# A nanobody at the C-terminal region of EngB

The starting design was a 124-residue nanobody that met its target almost entirely through the CDR3 loop. That target was the probable GTP-binding protein EngB from an Acholeplasmataceae bacterium. All structures and binding effects described here were computed, not measured.

Target sequence: METKFLKSVFNMKQLDPKTLPEILLVGRSNVGKSSFINALLNRKNIARTSSTPGKTISLNYFQVSDGYFLVDAPGYGYAKRSKAMQDDFLNLMNSYLSLPNRIDLVLLLIDFRVGPTEDDLVMLNYLLERKLNFQIILTKADKVKMSERVKKLRMIEEKTYGIPHIITSAETKMGYNKVNELIKELITGGQNEK

Starting nanobody: QVQLQESGGGLVQAGGSLRLSCAASEHLDDFASLGWFRQAPGKEREFVAAIGVGDDKTYYADSVKGRFTISRDNAKRTQYLQMSSLKPEDTAVYYCAARRFFSSSLEPSRFHYWGQGTQVTVSS

Backbone model:
């Protein structure tokens, strides 16, 4: 799997024409998004996938082989943002998520150990209102004891309206085959051949 | 290699009933949603009914509410559309559909797997 960083996008005028399916990653700043990306792409040091506090707010575009664009959004809920940076974040995200026919799939990462935060629920409700395709990913499953999983899953299911999820761990690679299968189906159109 | 196969279509008189079936080549819990669409000659494919796999919540087009019921049987890998009080306006090719990703949209473009269709003809 070959991955190439394409560019950082700070506003919608900087978007290139859509030539491949676009998959957007969203999640809270500490959800393990960088580890998820590295495990998904079988790569290390995709440092540009997480905007640092010293950088402006941007969408980071990666091309994954000739198959799709992976778009890494800044983590929401980062407490050390200035008011101006928070406004930039909201403007960028609202503008991008409002584009018609741009985003083919959103991967909403939620920390399995913590469960859905208020910020996660705000994002989830926004995805529902915009009628975007999305898949909930529960990250860091290796941090949850087997004896606690059933109870945590019930709580998560209640808060997320029973919407299906995939349980993953970057440490053990749990769930990544399922995520890759979904992406492959998106690339091929998922059409019934007869 | 998902395959969906409809059956149960045919000719029925107005006021009558039919049950459409759609067998899937894989377990229904592998999908996010299942649905039925229809297309009359010269018209675009339109939404009829859907069921969410995770919550079993059902959705219906206004034109069929109260008359049609969508359901599923996981053991048989089959979804059903029970149609009653049929009208000539219900005449169409009916397609079953499925998708892997959740969306609150019920447009045909949000469904990725389709059957080949089964004809339903309602005579007066």
């Amino acid at each position: 799997m070959e991955t190439k960083f394409l560019k950082s996008v700070f506003n919608m005028k900087q978007l290139d024409p859509k030539t491949l399916p676009e998959i957007l990653l969203v999640g809270r700043s500490n959800v393990g998004k960088s580890s998820f990306i590295n495990a998904l792409l079988n790569r290390k040091n995709i440092a540009r996938t997480s905007s640092t506090p010293g950088k402006t707010i941007s969408l980071n575009y990666f091309q994954v082989s000739d198959g799709y664009f992976l778009v890494d959004a800044p983590g929401y809920g980062y407490a050390k943002r200035s008011k101006a940076m928070q406004d930039d974040f909201l403007n960028l995200m609202n503008s991008y998520l409002s584009l018609p026919n741009r985003i083919d799939l959103v991967l909403l990462l939620i920390d399995f150990r913590v469960g859905p935060t208020e910020d996660d629920l705000v994002m989830l409700n926004y995805l529902l209102e915009r009628k975007l395709n999305f898949q909930i990913i529960l990250t860091k499953a290796d941090k949850v004891k087997m004896s606690e999983r059933v109870k945590k899953l019930r709580m998560i299911e209640e808060k997320t309206y029973g919407i299906p999820h995939i349980i993953t761990s970057a440490e053990t690679k749990m769930g990544y085959n399922k995520v890759n299968e979904l992406i492959k189906e998106l690339i091929t159109g998922g059409q019934n051949e007869k | 290699q998902v395959q969906l196969q409809e059956s149960g279509g045919g000719l029925v008189q107005a006021g009558g009933s039919l049950r459409l079936s759609c067998a899937a080549s894989e377990h229904l819990d592998d999908f996010a949603s299942l649905g039925w669409f229809r297309q009359a000659p010269g018209k675009e494919r339109e939404f009829v009914a859907a069921i969410g796999v995770g919550d079993d919540k059902t959705y219906y087009a206004d034109s069929v509410k109260g008359r049609f019921t969508i359901s599923r049987d996981n053991a048989k890998r089959t979804q059903y559309l029970q149609m009653s009080s049929l009208k000539p306006e219900d005449t169409a090719v009916y397609y079953c559909a499925a998708r892997r990703f959740f969306s609150s949209s019920l447009e045909p473009s949000r469904f990725h797997y389709w059957g080949q269709g089964t004809q339903v003809t309602v005579s007066s």

Numbering runs sequentially along each chain and follows no antibody scheme. Binder R100 formed a salt bridge with target E185, and binder F101 lay against target leucines L105, L182 and L186. Binder F102 paired its backbone with target strand residue F134. Further along the loop, S103, S104 and R110 hydrogen-bonded to the target backbone at L128 or K131, while binder H112, Y113 and W114 reached the target's last helix and tail.

Each mutant was built on the best design so far, called the baseline, and compared with it.

## CDR1 and the large side chains of CDR3

The first mutant, D30->N/F101->Y, sharply lowered predicted binding. Binder D30, in CDR1, had made no lasting contact, whereas F101 had rested on the three target leucines. The mutant could not be placed reliably on EngB. A hydroxyl forced among leucines may have been costly, but neither mutation was tested alone.

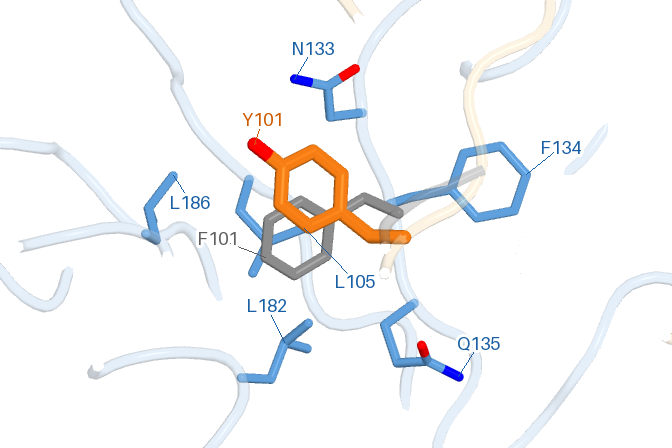
F101->Y near target L105, L182 and L186, with the old side chain gray, the new one orange and target residues blue. Each close-up shows one of several predicted models, with close polar atoms joined by dashes; the text follows the consensus of the predictions, so the two can differ.

Given R100->E, the mutant was expected to fall far short of the baseline. Arginine had lain along target L182 and E185 and paired with the latter's charge. Glutamate probably turned that attraction into repulsion, and no dependable binding mode emerged.

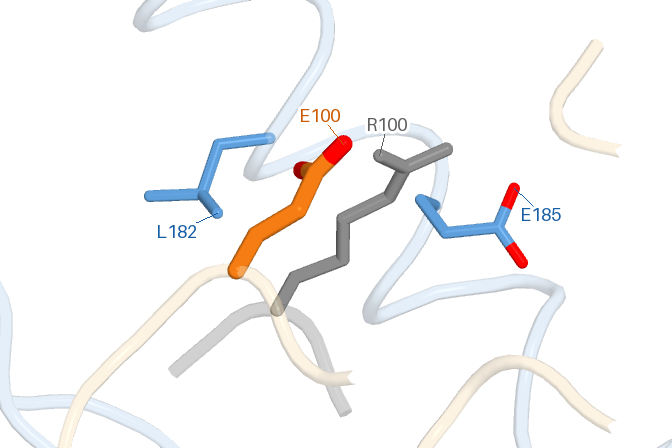
R100->E beside target L182 and E185.

With R110->W, the modelled interaction was severely undermined. Arginine had hydrogen-bonded to the backbone of target K131, a reach that a rigid, bulky indole may have been unable to reproduce. The mutant's position on the target was uncertain.

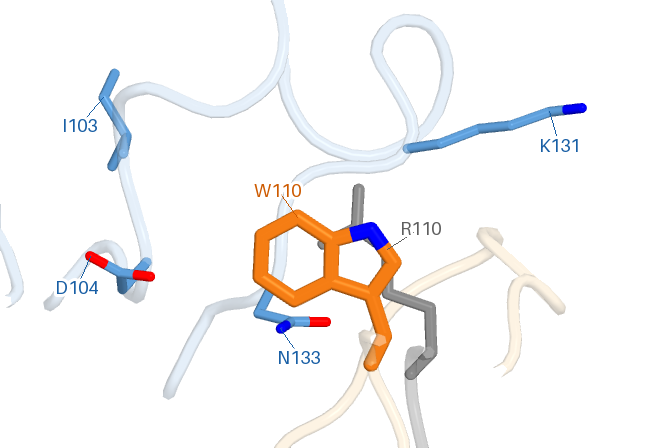
R110->W with target I103, D104, K131 and N133.

## Contacts with the target backbone

A binder given S104->T/H112->R was predicted to bind far better, and it became the baseline. Threonine kept serine's hydrogen bond to the backbone of target L128 and, with an extra methyl group, also nestled against that residue. At binder position 112, a backbone pairing with target Q191 gave way to hydrogen bonds to the backbone of E185 and G189, plus contact with G189 and G190. Arginine suits the exposed carbonyls near a helix end, but the gain could not be assigned to either mutation.

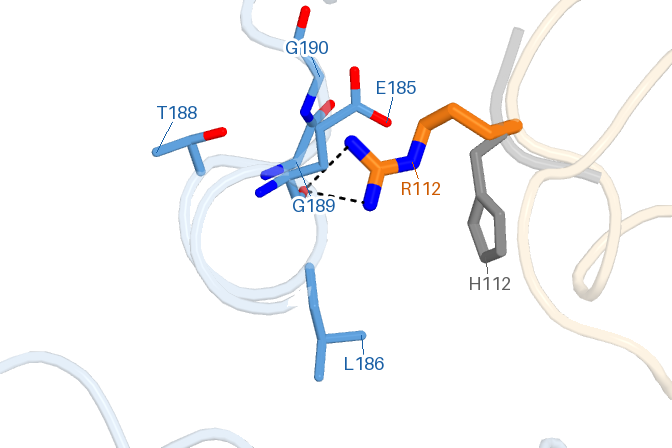
H112->R near target E185, G189 and G190.

S105->N greatly reduced computed binding. Serine had only grazed target K131. Asparagine pressed against it more fully, but binder T104 lost its packing against target L128, suggesting that the larger side chain displaced its neighbor.

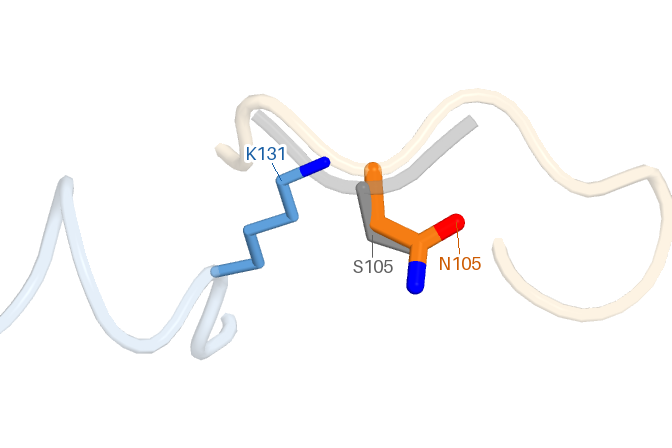
S105->N beside target K131.

Given D55->N, in CDR2, the mutant was expected to surpass the baseline, and the mutation was carried forward. Both residues lay against target G162, but a backbone-to-backbone hydrogen bond with G162 was replaced by a bond to the backbone of target Y161. A neutral amide, able to donate hydrogen bonds, plausibly suited this loop better than a carboxylate.

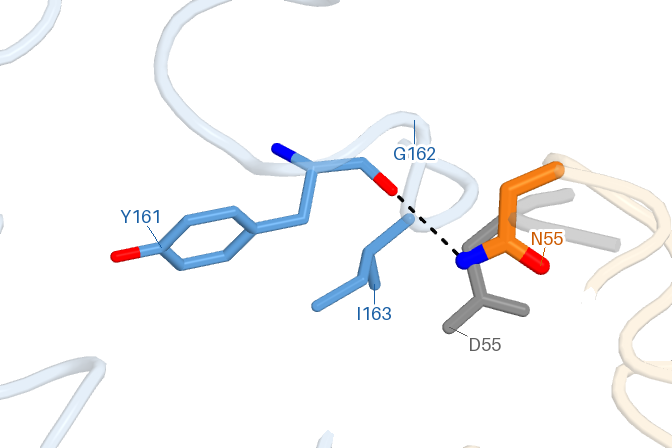
D55->N alongside target Y161, G162 and I163.

## The strand at target F134 and its surroundings

Through F102->S, the predicted interaction was reinforced, giving a new baseline. Phenylalanine had touched target L128, F134 and I163. Serine gave up L128 and I163 but retained both the contact and the backbone hydrogen bond with F134. The ring was apparently dispensable, although the contacts did not explain why serine did better.

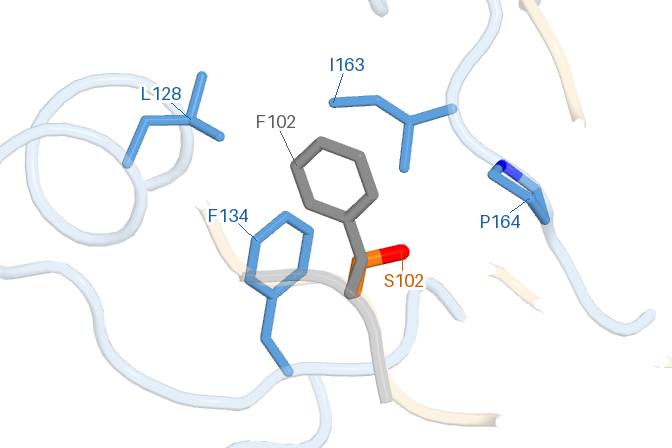
F102->S among target L128, F134 and I163.

When given S103->L, the binder was predicted to bind far worse. Serine had hydrogen-bonded to the backbone of target K131, and with leucine no convincing complex formed. Loss of the hydroxyl, added bulk or both could have been responsible.

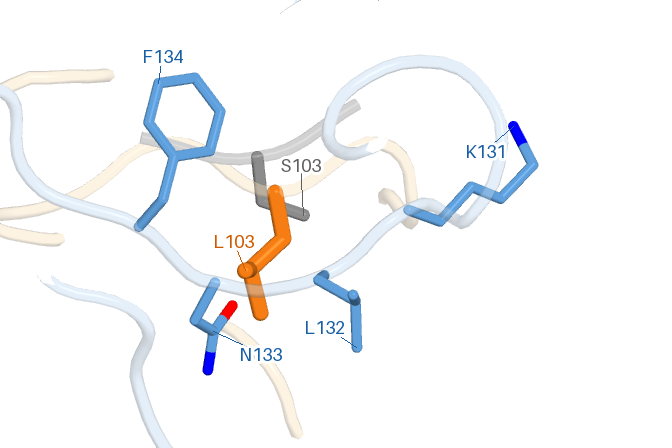
S103->L, laid onto the earlier design's pose, near target K131, L132 and N133.

S102->Y kept modelled binding about steady, so serine stayed. Tyrosine preserved the backbone pairing with target F134 and regained the contacts with L128 and I163. As with phenylalanine, covering that hydrophobic surface brought no evident advantage over serine.

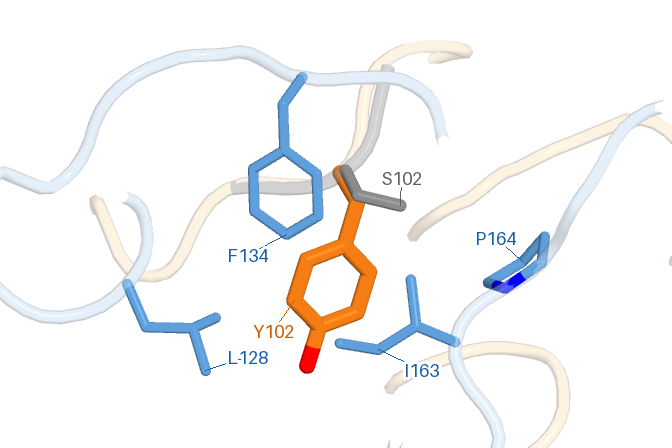
S102->Y with target L128, F134, I163 and P164.

The T104->E mutant was expected to roughly equal the baseline and was not adopted. Glutamate still leaned on target L128 but lost the hydrogen bond to its backbone. Meanwhile, binder S103 gained a hydrogen bond and close contact with target N133, which may have offset the loss.

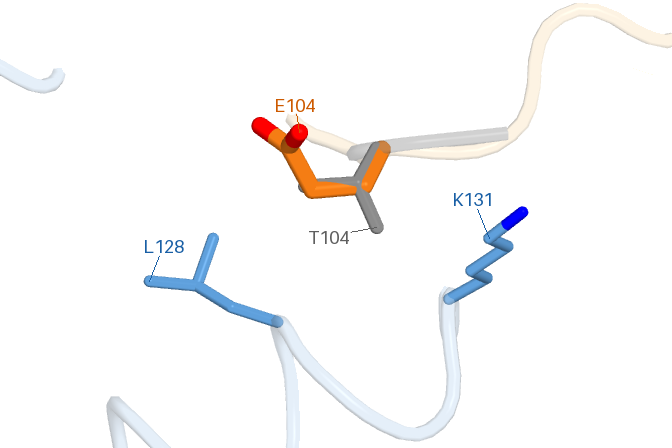
T104->E beside target L128 and K131.

## CDR3 along the target's hydrophobic surface

With R100->F, the computed interaction was weakened. The ring still touched target E185, but arginine's salt bridge and its contact with target L182 were gone. Together with the earlier R100->E mutant, this suggested that the site favored a positive charge on a long, flexible side chain.

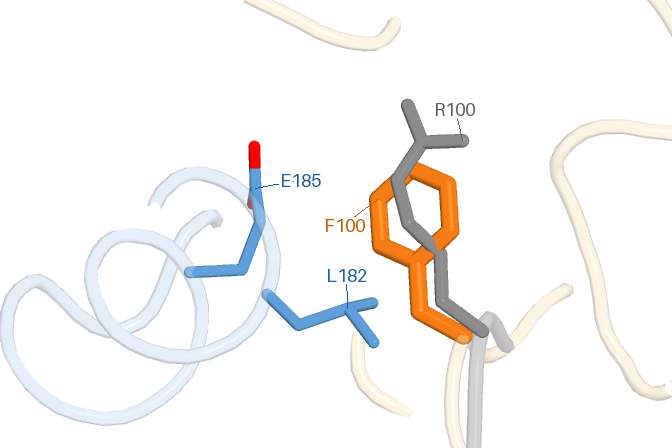
R100->F next to target L182 and E185.

A binder carrying S102->L was predicted to bind far worse. Serine had lain against target F134 and paired with its backbone, whereas the leucine mutant had no trustworthy placement on EngB. Bulk alone seemed an unlikely cause, since the larger tyrosine had been tolerated. Leucine's branched shape may have fitted beside the strand less well than a flat ring.

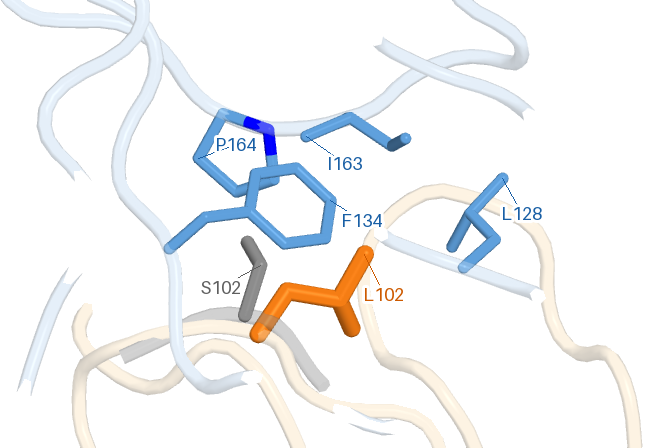
S102->L among target L128, F134, I163 and P164.

T104->G lowered predicted binding. Threonine's hydrogen bond and packing at target L128 dwindled to glancing contacts with L128, K131 and L132, and binder R110 lost a hydrogen bond to target N133. Binder S105 and R112 gained contacts with target K131 and G189, respectively, which apparently did not compensate. Since glutamate had been tolerated, resting a side chain on L128 seemed more important than the hydrogen bond there.

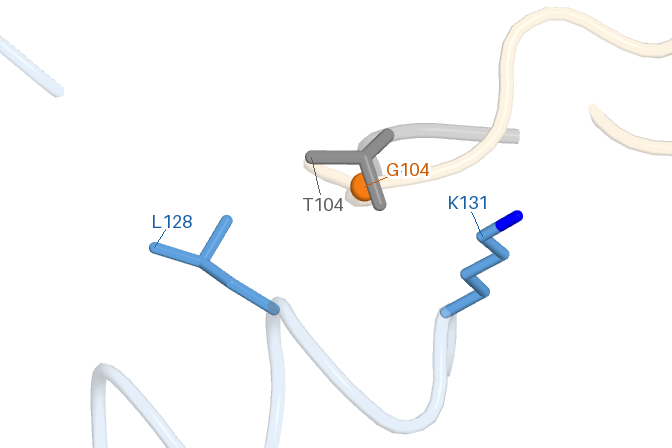
T104->G near target L128 and K131.

F101->V raised predicted binding and entered the baseline. By then, phenylalanine had been touching target L105, N133, L182 and L186, and valine kept all of these except L186. A compact, branched hydrophobic group may have fitted the leucine patch more comfortably, though the contacts alone did not account for the gain.

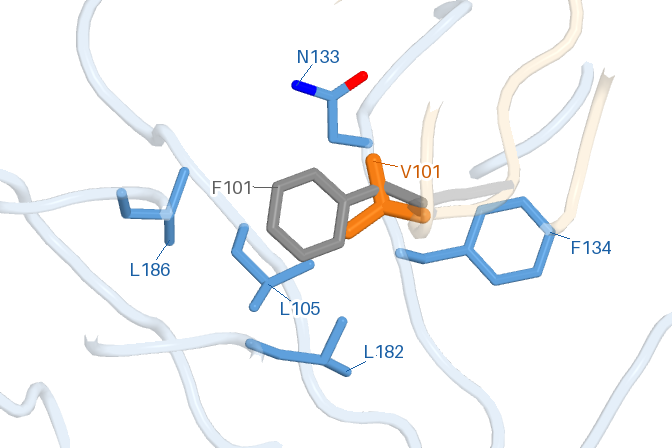
F101->V with target L105, N133, L182 and L186.

## Binder position 102 and the strand pairing

Given S102->N, the mutant was expected to fall short of the baseline. Asparagine kept serine's contacts with target F134, added another hydrogen bond to its backbone and reached target I163. Elsewhere, however, binder Y113 no longer rested against target E185. The local gains may have come at the price of shifting the loop.

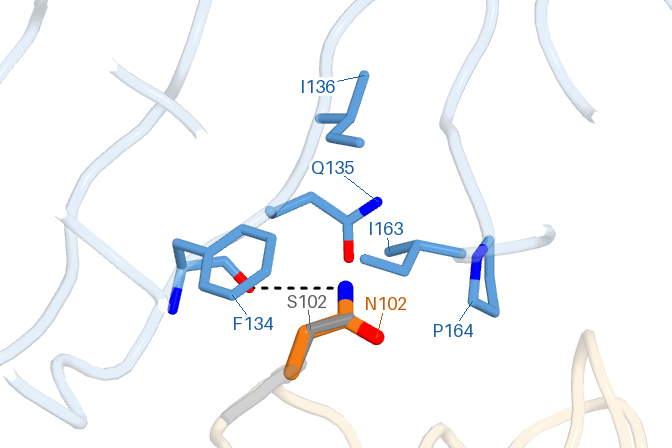
S102->N with target F134, Q135 and I163.

Owing to S102->G, the modelled interaction was badly undermined. The backbone bond with target F134 survived, but serine's packing there did not. Binder N55 and R100 lost their packing against target G162 and E185, respectively, and binder S103 lost its bond to the backbone of target K131. New contacts joined binder A32 to target P164 and binder R112 to target Q191. Such scattered changes suggested that glycine's flexibility let the nanobody settle differently.

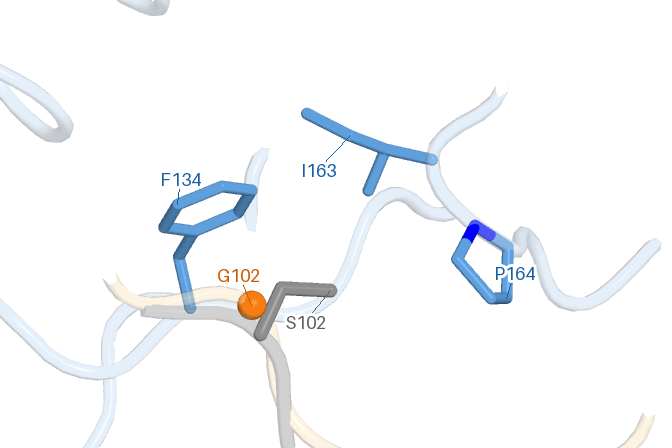
S102->G near target F134, I163 and P164.

## The whole interface

The best design carried D55->N/F101->V/F102->S/S104->T/H112->R. It was predicted to bind far better than the starting nanobody, and its interface was modelled with confidence.

Final nanobody: QVQLQESGGGLVQAGGSLRLSCAASEHLDDFASLGWFRQAPGKEREFVAAIGVGNDKTYYADSVKGRFTISRDNAKRTQYLQMSSLKPEDTAVYYCAARRVSSTSLEPSRFRYWGQGTQVTVSS

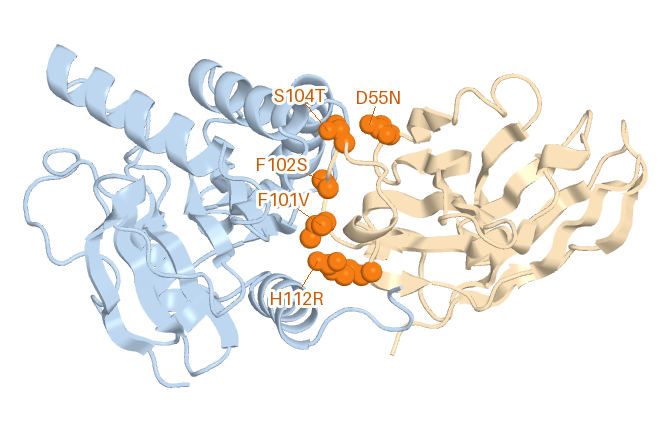
The final complex, with the target pale blue, the binder pale orange and side chains that differ from the start as orange spheres.

The predictions favored an interface carried by binder positions 100 to 104. They preferred arginine at 100, opposite target E185, and a compact hydrophobic valine at 101 on the leucine patch. Position 102 paired its backbone with target F134 and did best with serine or tyrosine, following no simple rule of size or polarity. Position 103 favored a small hydrogen-bonding serine, and 104 a side chain able to rest on target L128, such as threonine or glutamate.

Support came from binder N55, R110 and Y113, each supplying hydrogen bonds. Binder R112 arrived with a large predicted gain, but it was never tested alone and was not among the final design's steady contacts. The changes to avoid, according to the predictions, were removing the positive charge at 100, placing glycine at 102 or 104, leucine at 102 or 103, asparagine at 102 or 105, and tryptophan at 110.